Fitting a Nanobody to a Bacterial DUF1874 Protein

A protein surface built largely from strands poses a mixed chemical problem. Nonpolar side chains lie beside charged ones and beside exposed backbone groups, and a binder must cover this mosaic without paying too much for the water it displaces. The site on this target, a bacterial DUF1874 domain-containing protein, was of that kind, with helical and loop residues adjoining its strands.

Target sequence: MKLGLLNTSICTACGTFKLEDLTIEEAKKIAKENKNNLLSAIGHDSTAEIMSEILEVPVEVNRIQFVQEAGQAALVFKILGRPKEGQILDKKAVEEIGYKFQLLGRLD

Starting nanobody: DVQLVESGGGLVQPGGSLRLSCVASGFHIFLYIMGWVRQAPGKGLEWVSEIRIGGSTYYADSVKGRFAISRDNAKNTLYLQMNRLKPEDTAVYYCARGEVRRLRNLYAGQGTQVTVSS

Folding the sequences together gives this model.
């Protein structure tokens, strides 16, 4: 079962979900533990590149409809604001805006 | 499909040690309460140990201080380190998956036999 990589925390089915904030170190650990078993649903090149740099694992671009399965975990990347007009979205910009990772688990 | 496969049992002398393994498939173990139960000859199931989603560990009084539960999320594997084994620890040991709040709705494999005898 693959670990999902998402940029939004969404319940894709009726069920019991758990959403928890992670530290950056916890997010890195989870990503590295699953580095050969990832399912990216990250649709933008810049987001995938930034996530790859932060997590220290390759995150590919994959424009799919993610449907979370029972028993499946997903790692959610969330940018905590909007870029300023004209700002290039890179790791430096995301660090200035603020970001966090969350664990989204579907339990049933 | 959910599957749990226990291994690592065997025959050991009193005071010895064994390490049980449980490989899980069909779900991520770190999303669930995971644990061990055992069944001694002629007895019912006895809860032994559990590890909660946050990593906290819990033990039955009869094994506290001797057994250590752990997990390896990269391998999707649960462990039970059993030290200072006693004849009363002789049982079939089963890996179990719990629900959100406690170890229930037991999804267990075939079990692994532990025999502690001179």
């Amino acid at each position: 079962m693959k670990l999902g990589l998402l940029n939004t925390s969404i319940c894709t089915a009726c069920g019991t979900f758990k959403l928890e904030d992670l530290t950056i170190e916890e997010a890195k650990k989870i990503a590295k533990e699953n580095k050969n078993n990832l399912l990216s649903a990250i649709g933008h090149d810049s987001t995938a590149e930034i996530m790859s740099e932060i997590l220290e694992v390759p995150v590919e671009v994959n424009r799919i409809q993610f449907v979370q399965e029972a028993g499946q975990a997903a790692l959610v990347f969330k940018i905590l604001g909007r870029p300023k007009e004209g700002q290039i979205l890179d790791k430096k910009a995301v660090e200035e805006i603020g970001y966090k990772f969350q664990l989204l688990g579907r339990l049933d | 499909d959910v599957q749990l496969v226990e291994s690592g049992g065997g025959l050991v002398q009193p005071g010895g040690s064994l390490r049980l393994s449980c490989v899980a498939s069909g779900f991520h173990i770190f999303l669930y309460i995971m644990g061990w139960v055992r069944q001694a000859p002629g007895k019912g199931l006895e809860w032994v140990s559990e590890i909660r989603i946050g990593g906290s560990t819990y033990y039955a009084d009869s094994v506290k201080g001797r057994f250590a539960i752990s997990r390896d999320n990269a391998k999707n594997t649960l462990y039970l380190q059993m030290n200072r084994l006693k004849p009363e620890d002789t049982a079939v040991y089963y890996c179990a998956r719990g629900e959100v709040r406690r170890l229930r709705n037991l999804y267990a494999g075939q079990g692994t036999q532990v025999t502690v005898s001179s």

Each mutant was made from the working design, the best variant up to that point, and compared with it. All structures and all effects on binding were computed, and none was measured. Numbering is sequential along each chain and follows no antibody scheme.

The substitution of binder Phe30 to Glu decreased predicted affinity. The phenyl ring had rested on target Ala73 and Leu103, whereas the mutant could not be placed reliably on the target. A carboxylate, costly to strip of water, was probably a poor partner for two hydrocarbon side chains.

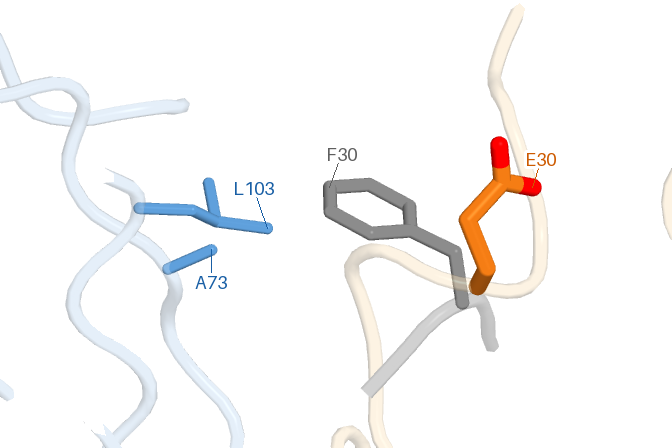
Binder Phe30 to Glu, with the old side chain in gray, the new one in orange, and target Ala73 and Leu103 in blue. These views use one predicted model apiece and draw its polar contacts as dashes; the text follows the consensus of the predictions, so the two can differ.

Changing binder His28 to Val gave a poorer predicted binder. Histidine had lain against target Met1, Gln72 and Ala73 and hydrogen-bonded to the backbone of Met1 and Ala73, while its own backbone bonded to that of target Gly71. No dependable complex emerged with valine, whose short, branched side chain may have lacked the reach to span these residues.

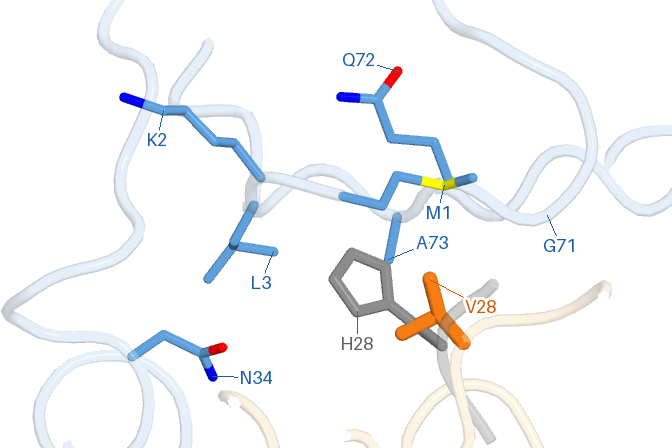
Binder His28 to Val, with target Met1, Gly71, Gln72 and Ala73.

With binder His28 to Ala, the modelled interaction became weaker. The binding geometry was uncertain, but a lone methyl group could hardly have replaced the ring's packing against target Met1, Gln72 and Ala73.

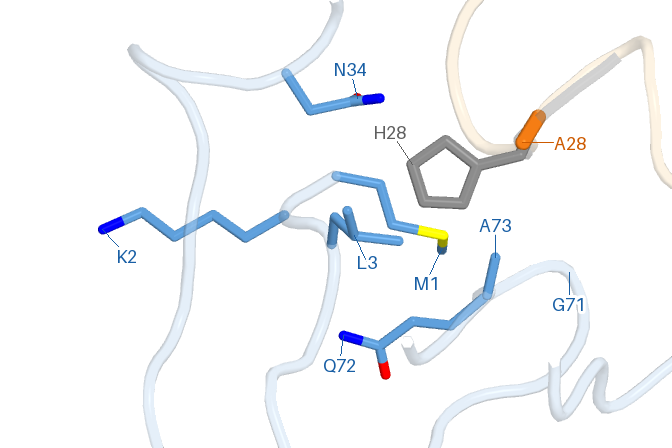
Binder His28 to Ala, overlaid on the working design's pose near target Met1, Gln72 and Ala73.

The binder His28 to Tyr substitution was expected to reduce affinity. Although tyrosine kept a flat ring, it yielded no convincing arrangement of the two proteins. Its longer, rigid side chain may have fitted badly where histidine had met target Met1 and Ala73.

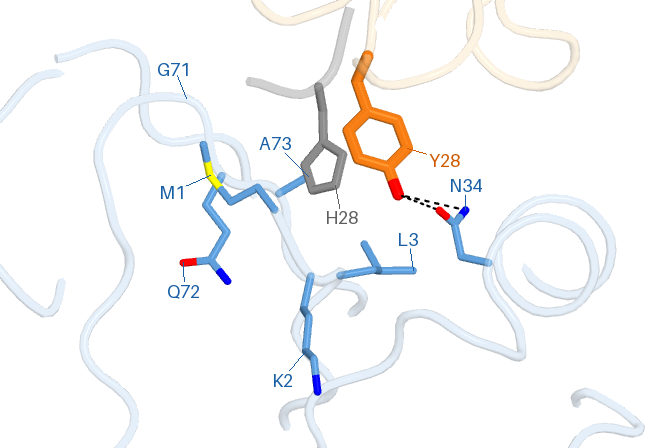
Binder His28 to Tyr, beside target Met1, Leu3, Gln72 and Ala73.

Predicted affinity fell on changing binder Leu31 to Ser. Leucine had covered target Gly71, Gln72, Ala73 and Gly105, and the serine mutant had no well-defined position. Glycine and alanine offer little bulk of their own, so this patch probably needed a sizeable nonpolar side chain from the binder.

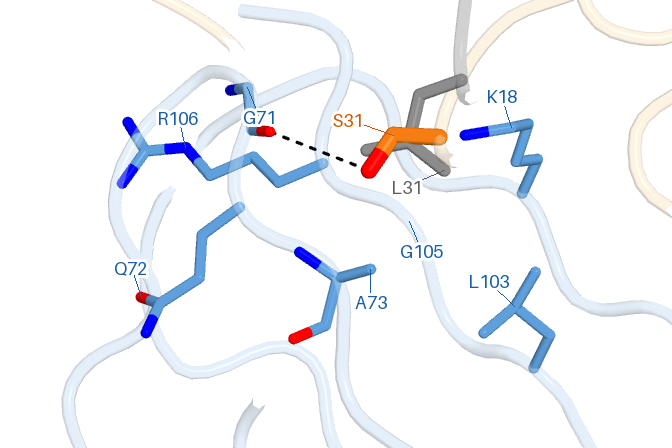
Binder Leu31 to Ser, with target Gly71, Gln72, Ala73 and Gly105.

Changing binder Phe27 to Gln left predicted affinity about the same. The ring had pressed on target Gly71, whereas glutamine only grazed Gly71 and Met1, and the nanobody shifted. Binder Phe30 gained contacts with target Leu3, Ile30 and Asn34, but binder Leu31 lost target Gln72, and binder Tyr32 lost its hydrogen bond and packing with target Gly71. The gains and losses may have cancelled, and Phe27 was retained.

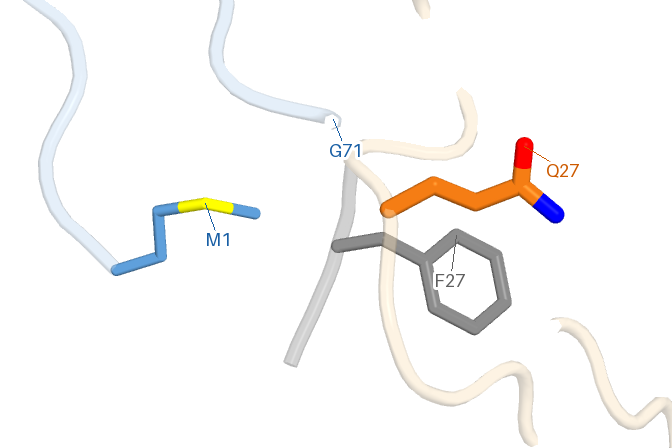
Binder Phe27 to Gln, near target Met1 and Gly71.

The nanobody carrying Leu31 to Asp was a poorer predicted binder. No trustworthy model of its complex was obtained. Aspartate branches much as leucine does, but it would have brought a charge to the patch around target Ala73 and Gly105, where hydrocarbon was presumably easier to bury.

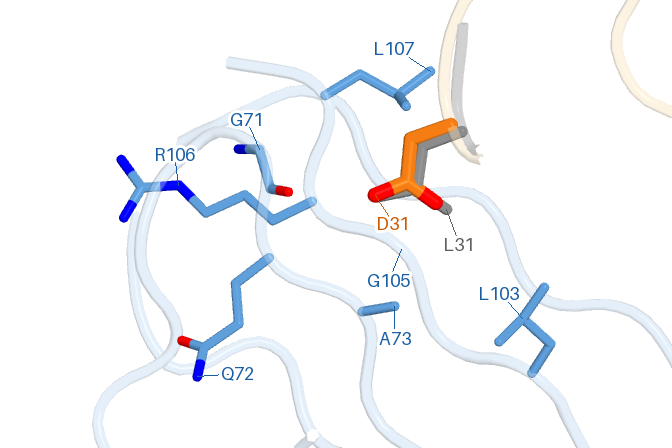
Binder Leu31 to Asp, superimposed on the working design's pose by target Gly71, Ala73 and Gly105.

Binder His28 to Trp weakened the modelled interaction. The contacts of histidine with target Met1, Gln72 and Ala73 gave way to an uncertain placement. The large, rigid indole may have been hard to accommodate while preserving the backbone bond to target Gly71.

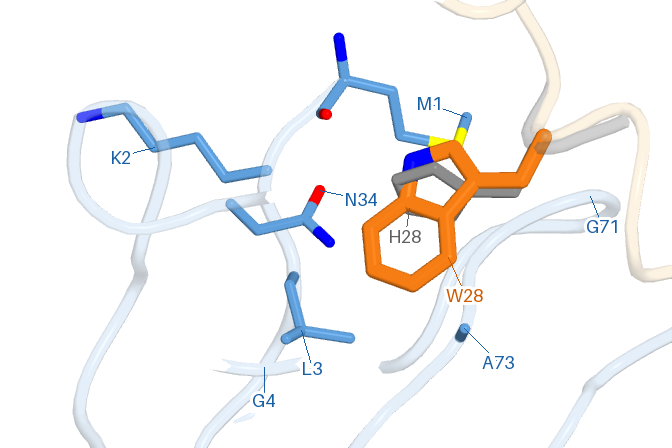
Binder His28 to Trp, overlaid on the working design's pose among target Met1, Leu3, Gly71 and Ala73.

For binder His28 to Glu, predicted affinity decreased. The mutant had no reliable binding mode. Glutamate was long and flexible, but its charge was probably expensive to bury where histidine had nestled against target Met1 and Ala73.

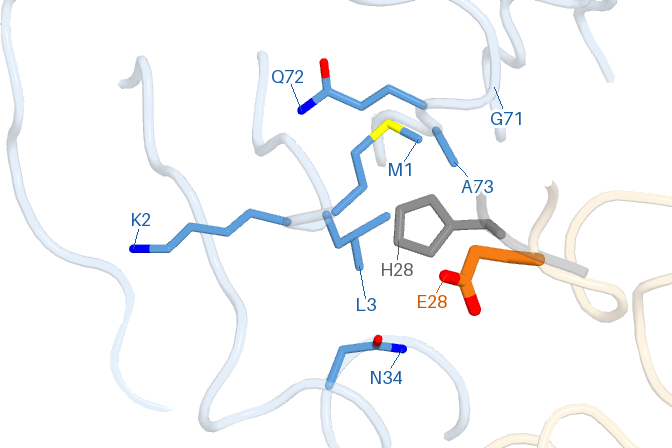
Binder His28 to Glu, with target Met1, Lys2, Gln72 and Ala73.

Changing binder Tyr32 to Arg was expected to reduce affinity. Tyrosine had leaned on target Gly71 and hydrogen-bonded to the backbone of Gly71 and Leu107, and with arginine the complex was poorly defined. Arginine can also donate hydrogen bonds, so the neutral ring and its precisely held hydroxyl may have been what mattered.

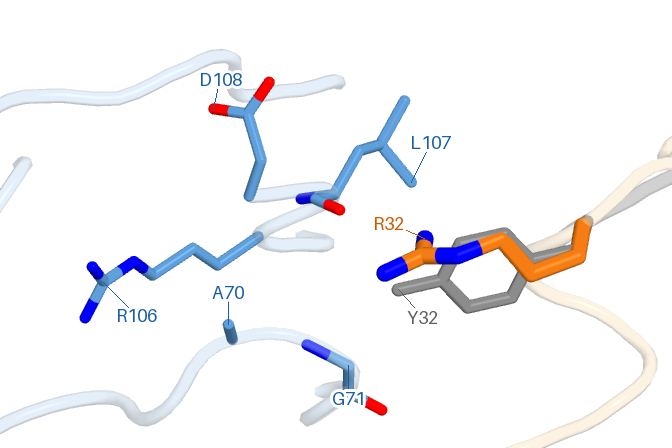
Binder Tyr32 to Arg, superimposed on the working design's pose near target Gly71, Arg106 and Leu107.

The modelled interaction grew weaker with binder Leu31 to Gly. This removed the side chain that had covered target Gly71, Gln72, Ala73 and Gly105, and the nanobody's position became doubtful. Lost nonpolar packing was the likely cause, perhaps compounded by a more flexible loop.

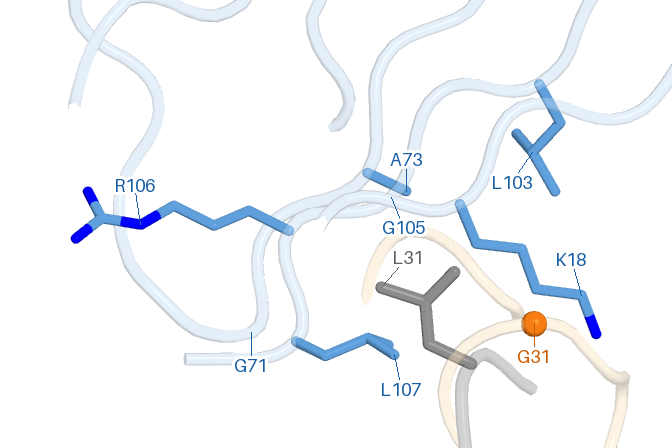
Binder Leu31 to Gly, beside target Gly71, Ala73 and Gly105.

Binder His28 to Met increased predicted affinity. Methionine gave up the side-chain hydrogen bonds, but kept the packing against target Met1, Gln72 and Ala73 and the backbone bond to Gly71, and it also reached target Leu3. A slender, flexible, nonpolar chain apparently fitted well enough to outweigh the lost polar contacts. This mutant became the working design.

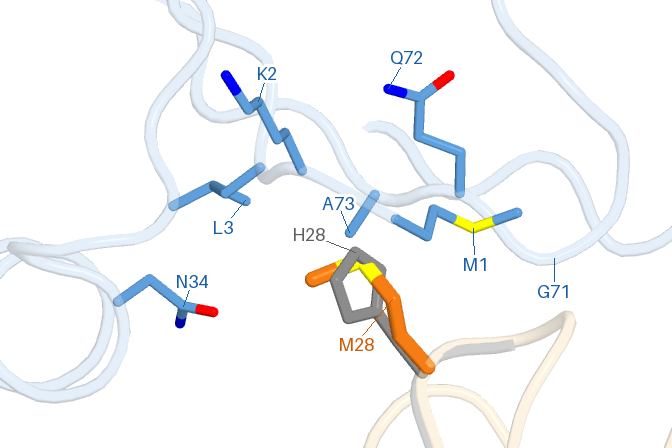
Binder His28 to Met, among target Met1, Leu3, Gly71, Gln72 and Ala73.

With binder Gly26 to Ala, the modelled interaction was essentially unchanged. Both residues merely brushed target Met1 and Ala70, so the added methyl group seemed to have little to engage. Gly26 stayed.

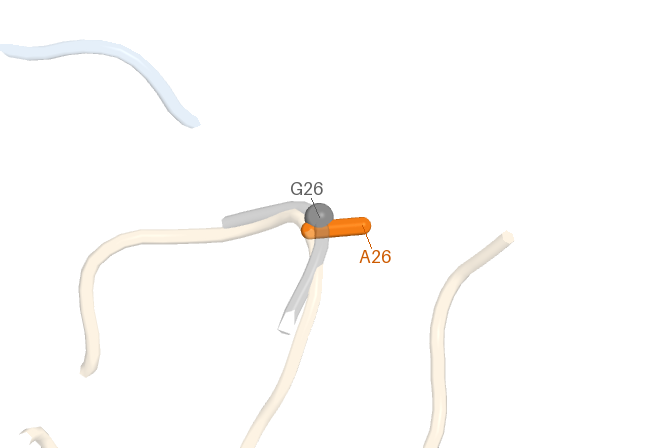
Binder Gly26 to Ala, with no target residue near enough to be shown.

Changing binder Phe30 to Tyr sharply decreased predicted affinity. Phenylalanine had sat against target Ala73 and Leu103, and one added hydroxyl left the complex without a credible geometry. Taken with the glutamate result, this suggested a snug nonpolar site that tolerated polar groups poorly.

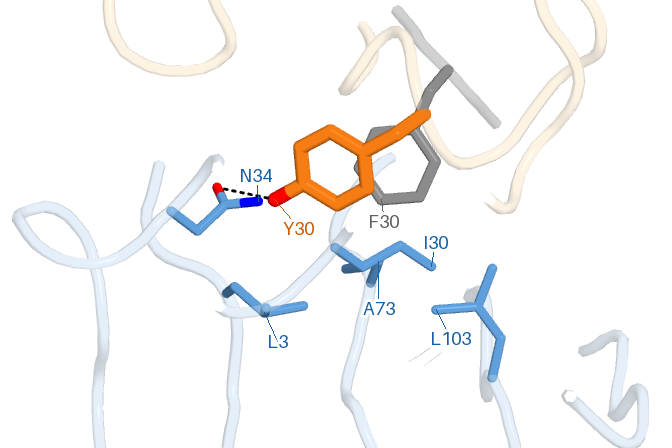
Binder Phe30 to Tyr, with target Leu3, Ile30, Asn34, Ala73 and Leu103.

The nanobody carrying Val100 to Leu was neither a better nor a poorer predicted binder. Valine had touched target Leu107, whereas leucine made no consistent contact, which implied that this interaction contributed little. Val100 was kept.

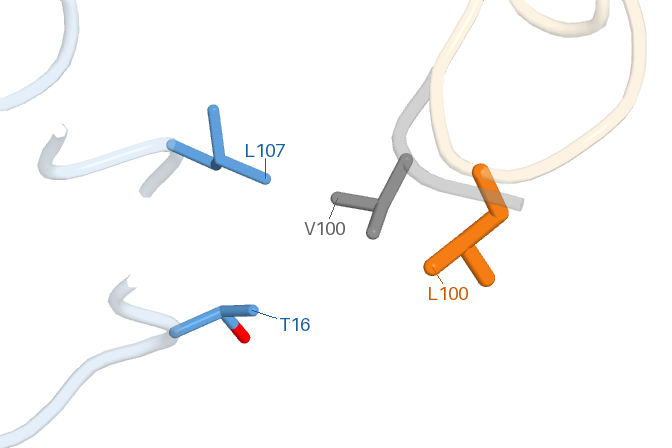
Binder Val100 to Leu, near target Thr16 and Leu107.

Binder Met28 to Lys made the modelled interaction much weaker. Methionine had fitted against target Met1, Leu3, Gln72 and Ala73, but the lysine mutant could not be positioned with any certainty. Both side chains are long and unbranched, so the cost of burying the charged amine was the likeliest explanation.

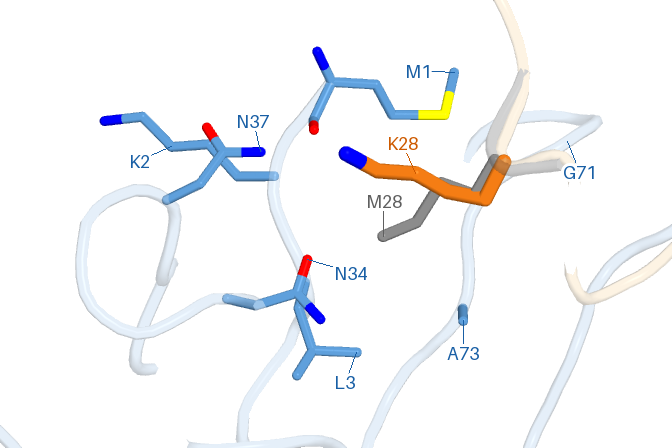
Binder Met28 to Lys, overlaid on the working design's pose by target Met1, Lys2, Leu3 and Ala73.

The binder Ile53 to Arg substitution was expected to enhance affinity. Isoleucine had scarcely reached target Lys18, whereas the longer arginine lay against it. The extra packing may have helped, but it also brought two positive charges together, so these contacts did not fully explain the gain. Arg53 joined Met28 in the working design.

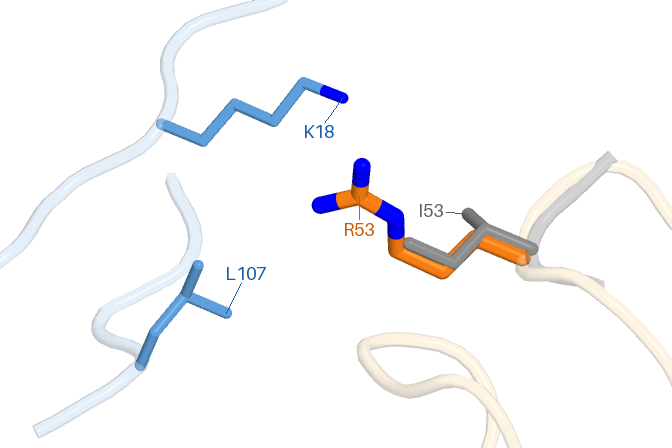
Binder Ile53 to Arg, with target Lys18 and Leu107.

Changing binder Leu31 to Ile strengthened the modelled interaction. In the working design, leucine had contacted target Gln72, Ala73 and Gly105; isoleucine instead met Gly71, Gly105 and Leu107, and binder Met28 gained a contact with target Lys2. Because the isomers share their size and nonpolar character, the benefit probably came from shape, with the branch moved closer to the backbone. Ile31 was carried forward.

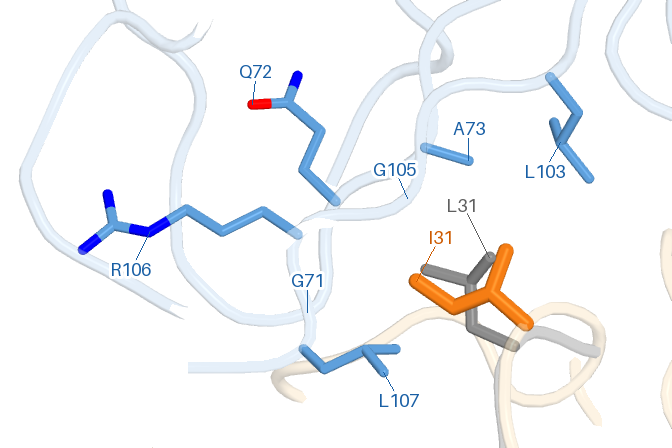
Binder Leu31 to Ile, among target Gly71, Gln72, Ala73, Gly105 and Leu107.

Binder Met28 to Phe produced a far poorer predicted binder. The ring touched the same target residues as methionine, namely Met1, Lys2, Leu3, Gln72 and Ala73, and the backbone bond to Gly71 survived. Elsewhere, binder Asn73 lost a hydrogen bond to target Glu33. The rigid ring may have strained the fit, although the contacts did not clearly account for so large a decline. Met28 was retained.

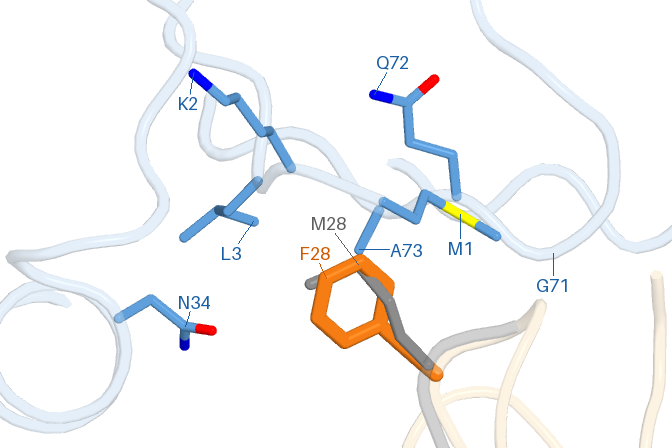
Binder Met28 to Phe, with target Met1, Lys2, Leu3, Gln72 and Ala73.

The best design of the series combined His28 to Met, Leu31 to Ile and Ile53 to Arg. It was a far better predicted binder than the starting nanobody, though its interface was modelled with only moderate confidence.

Final nanobody: DVQLVESGGGLVQPGGSLRLSCVASGFMIFIYIMGWVRQAPGKGLEWVSEIRRGGSTYYADSVKGRFAISRDNAKNTLYLQMNRLKPEDTAVYYCARGEVRRLRNLYAGQGTQVTVSS

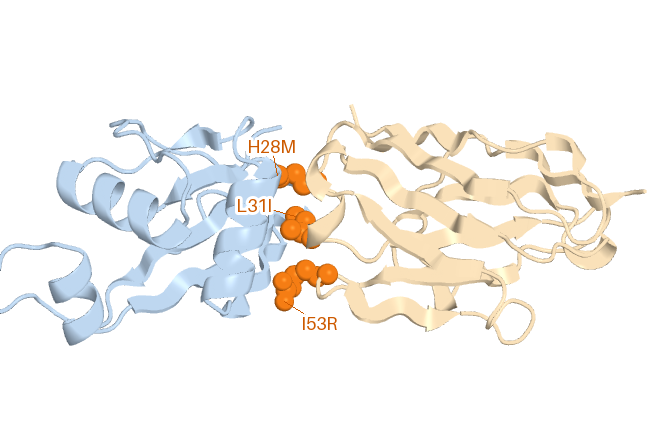
The whole final complex, with the target in pale blue, the binder in pale orange, and the side chains of binder Met28, Ile31 and Arg53 as orange spheres.

The predictions favored an interface carried by binder positions 28, 30, 31 and 32. Position 28 did best with methionine, which was flexible and uncharged and reached target Leu3 while its backbone bonded to target Gly71. Position 30 favored phenylalanine against target Ile30, Ala73 and Leu103. Position 31 favored a branched hydrocarbon, preferably isoleucine, over target Gly71, Gly105 and Leu107, and tyrosine at position 32 supplied hydrogen bonds to the target backbone at Gly71 and Leu107.

Polar contacts accompanied this core. In the final model, binder Arg53 formed a salt bridge with target Glu20 and lay against target Leu103, partners different from the one seen when it was introduced, and binder Asn73 hydrogen-bonded to target Glu33. Binder positions 26, 27 and 100 each tolerated the one substitution tried.

On the binder, the predictions disfavored charge at any of the four core positions, small side chains at 28 or 31, aromatic rings larger than histidine at 28, and a ring hydroxyl at 30. They favored uncharged side chains closely matched in shape to the target's nonpolar patch, held in register by hydrogen bonds to its backbone.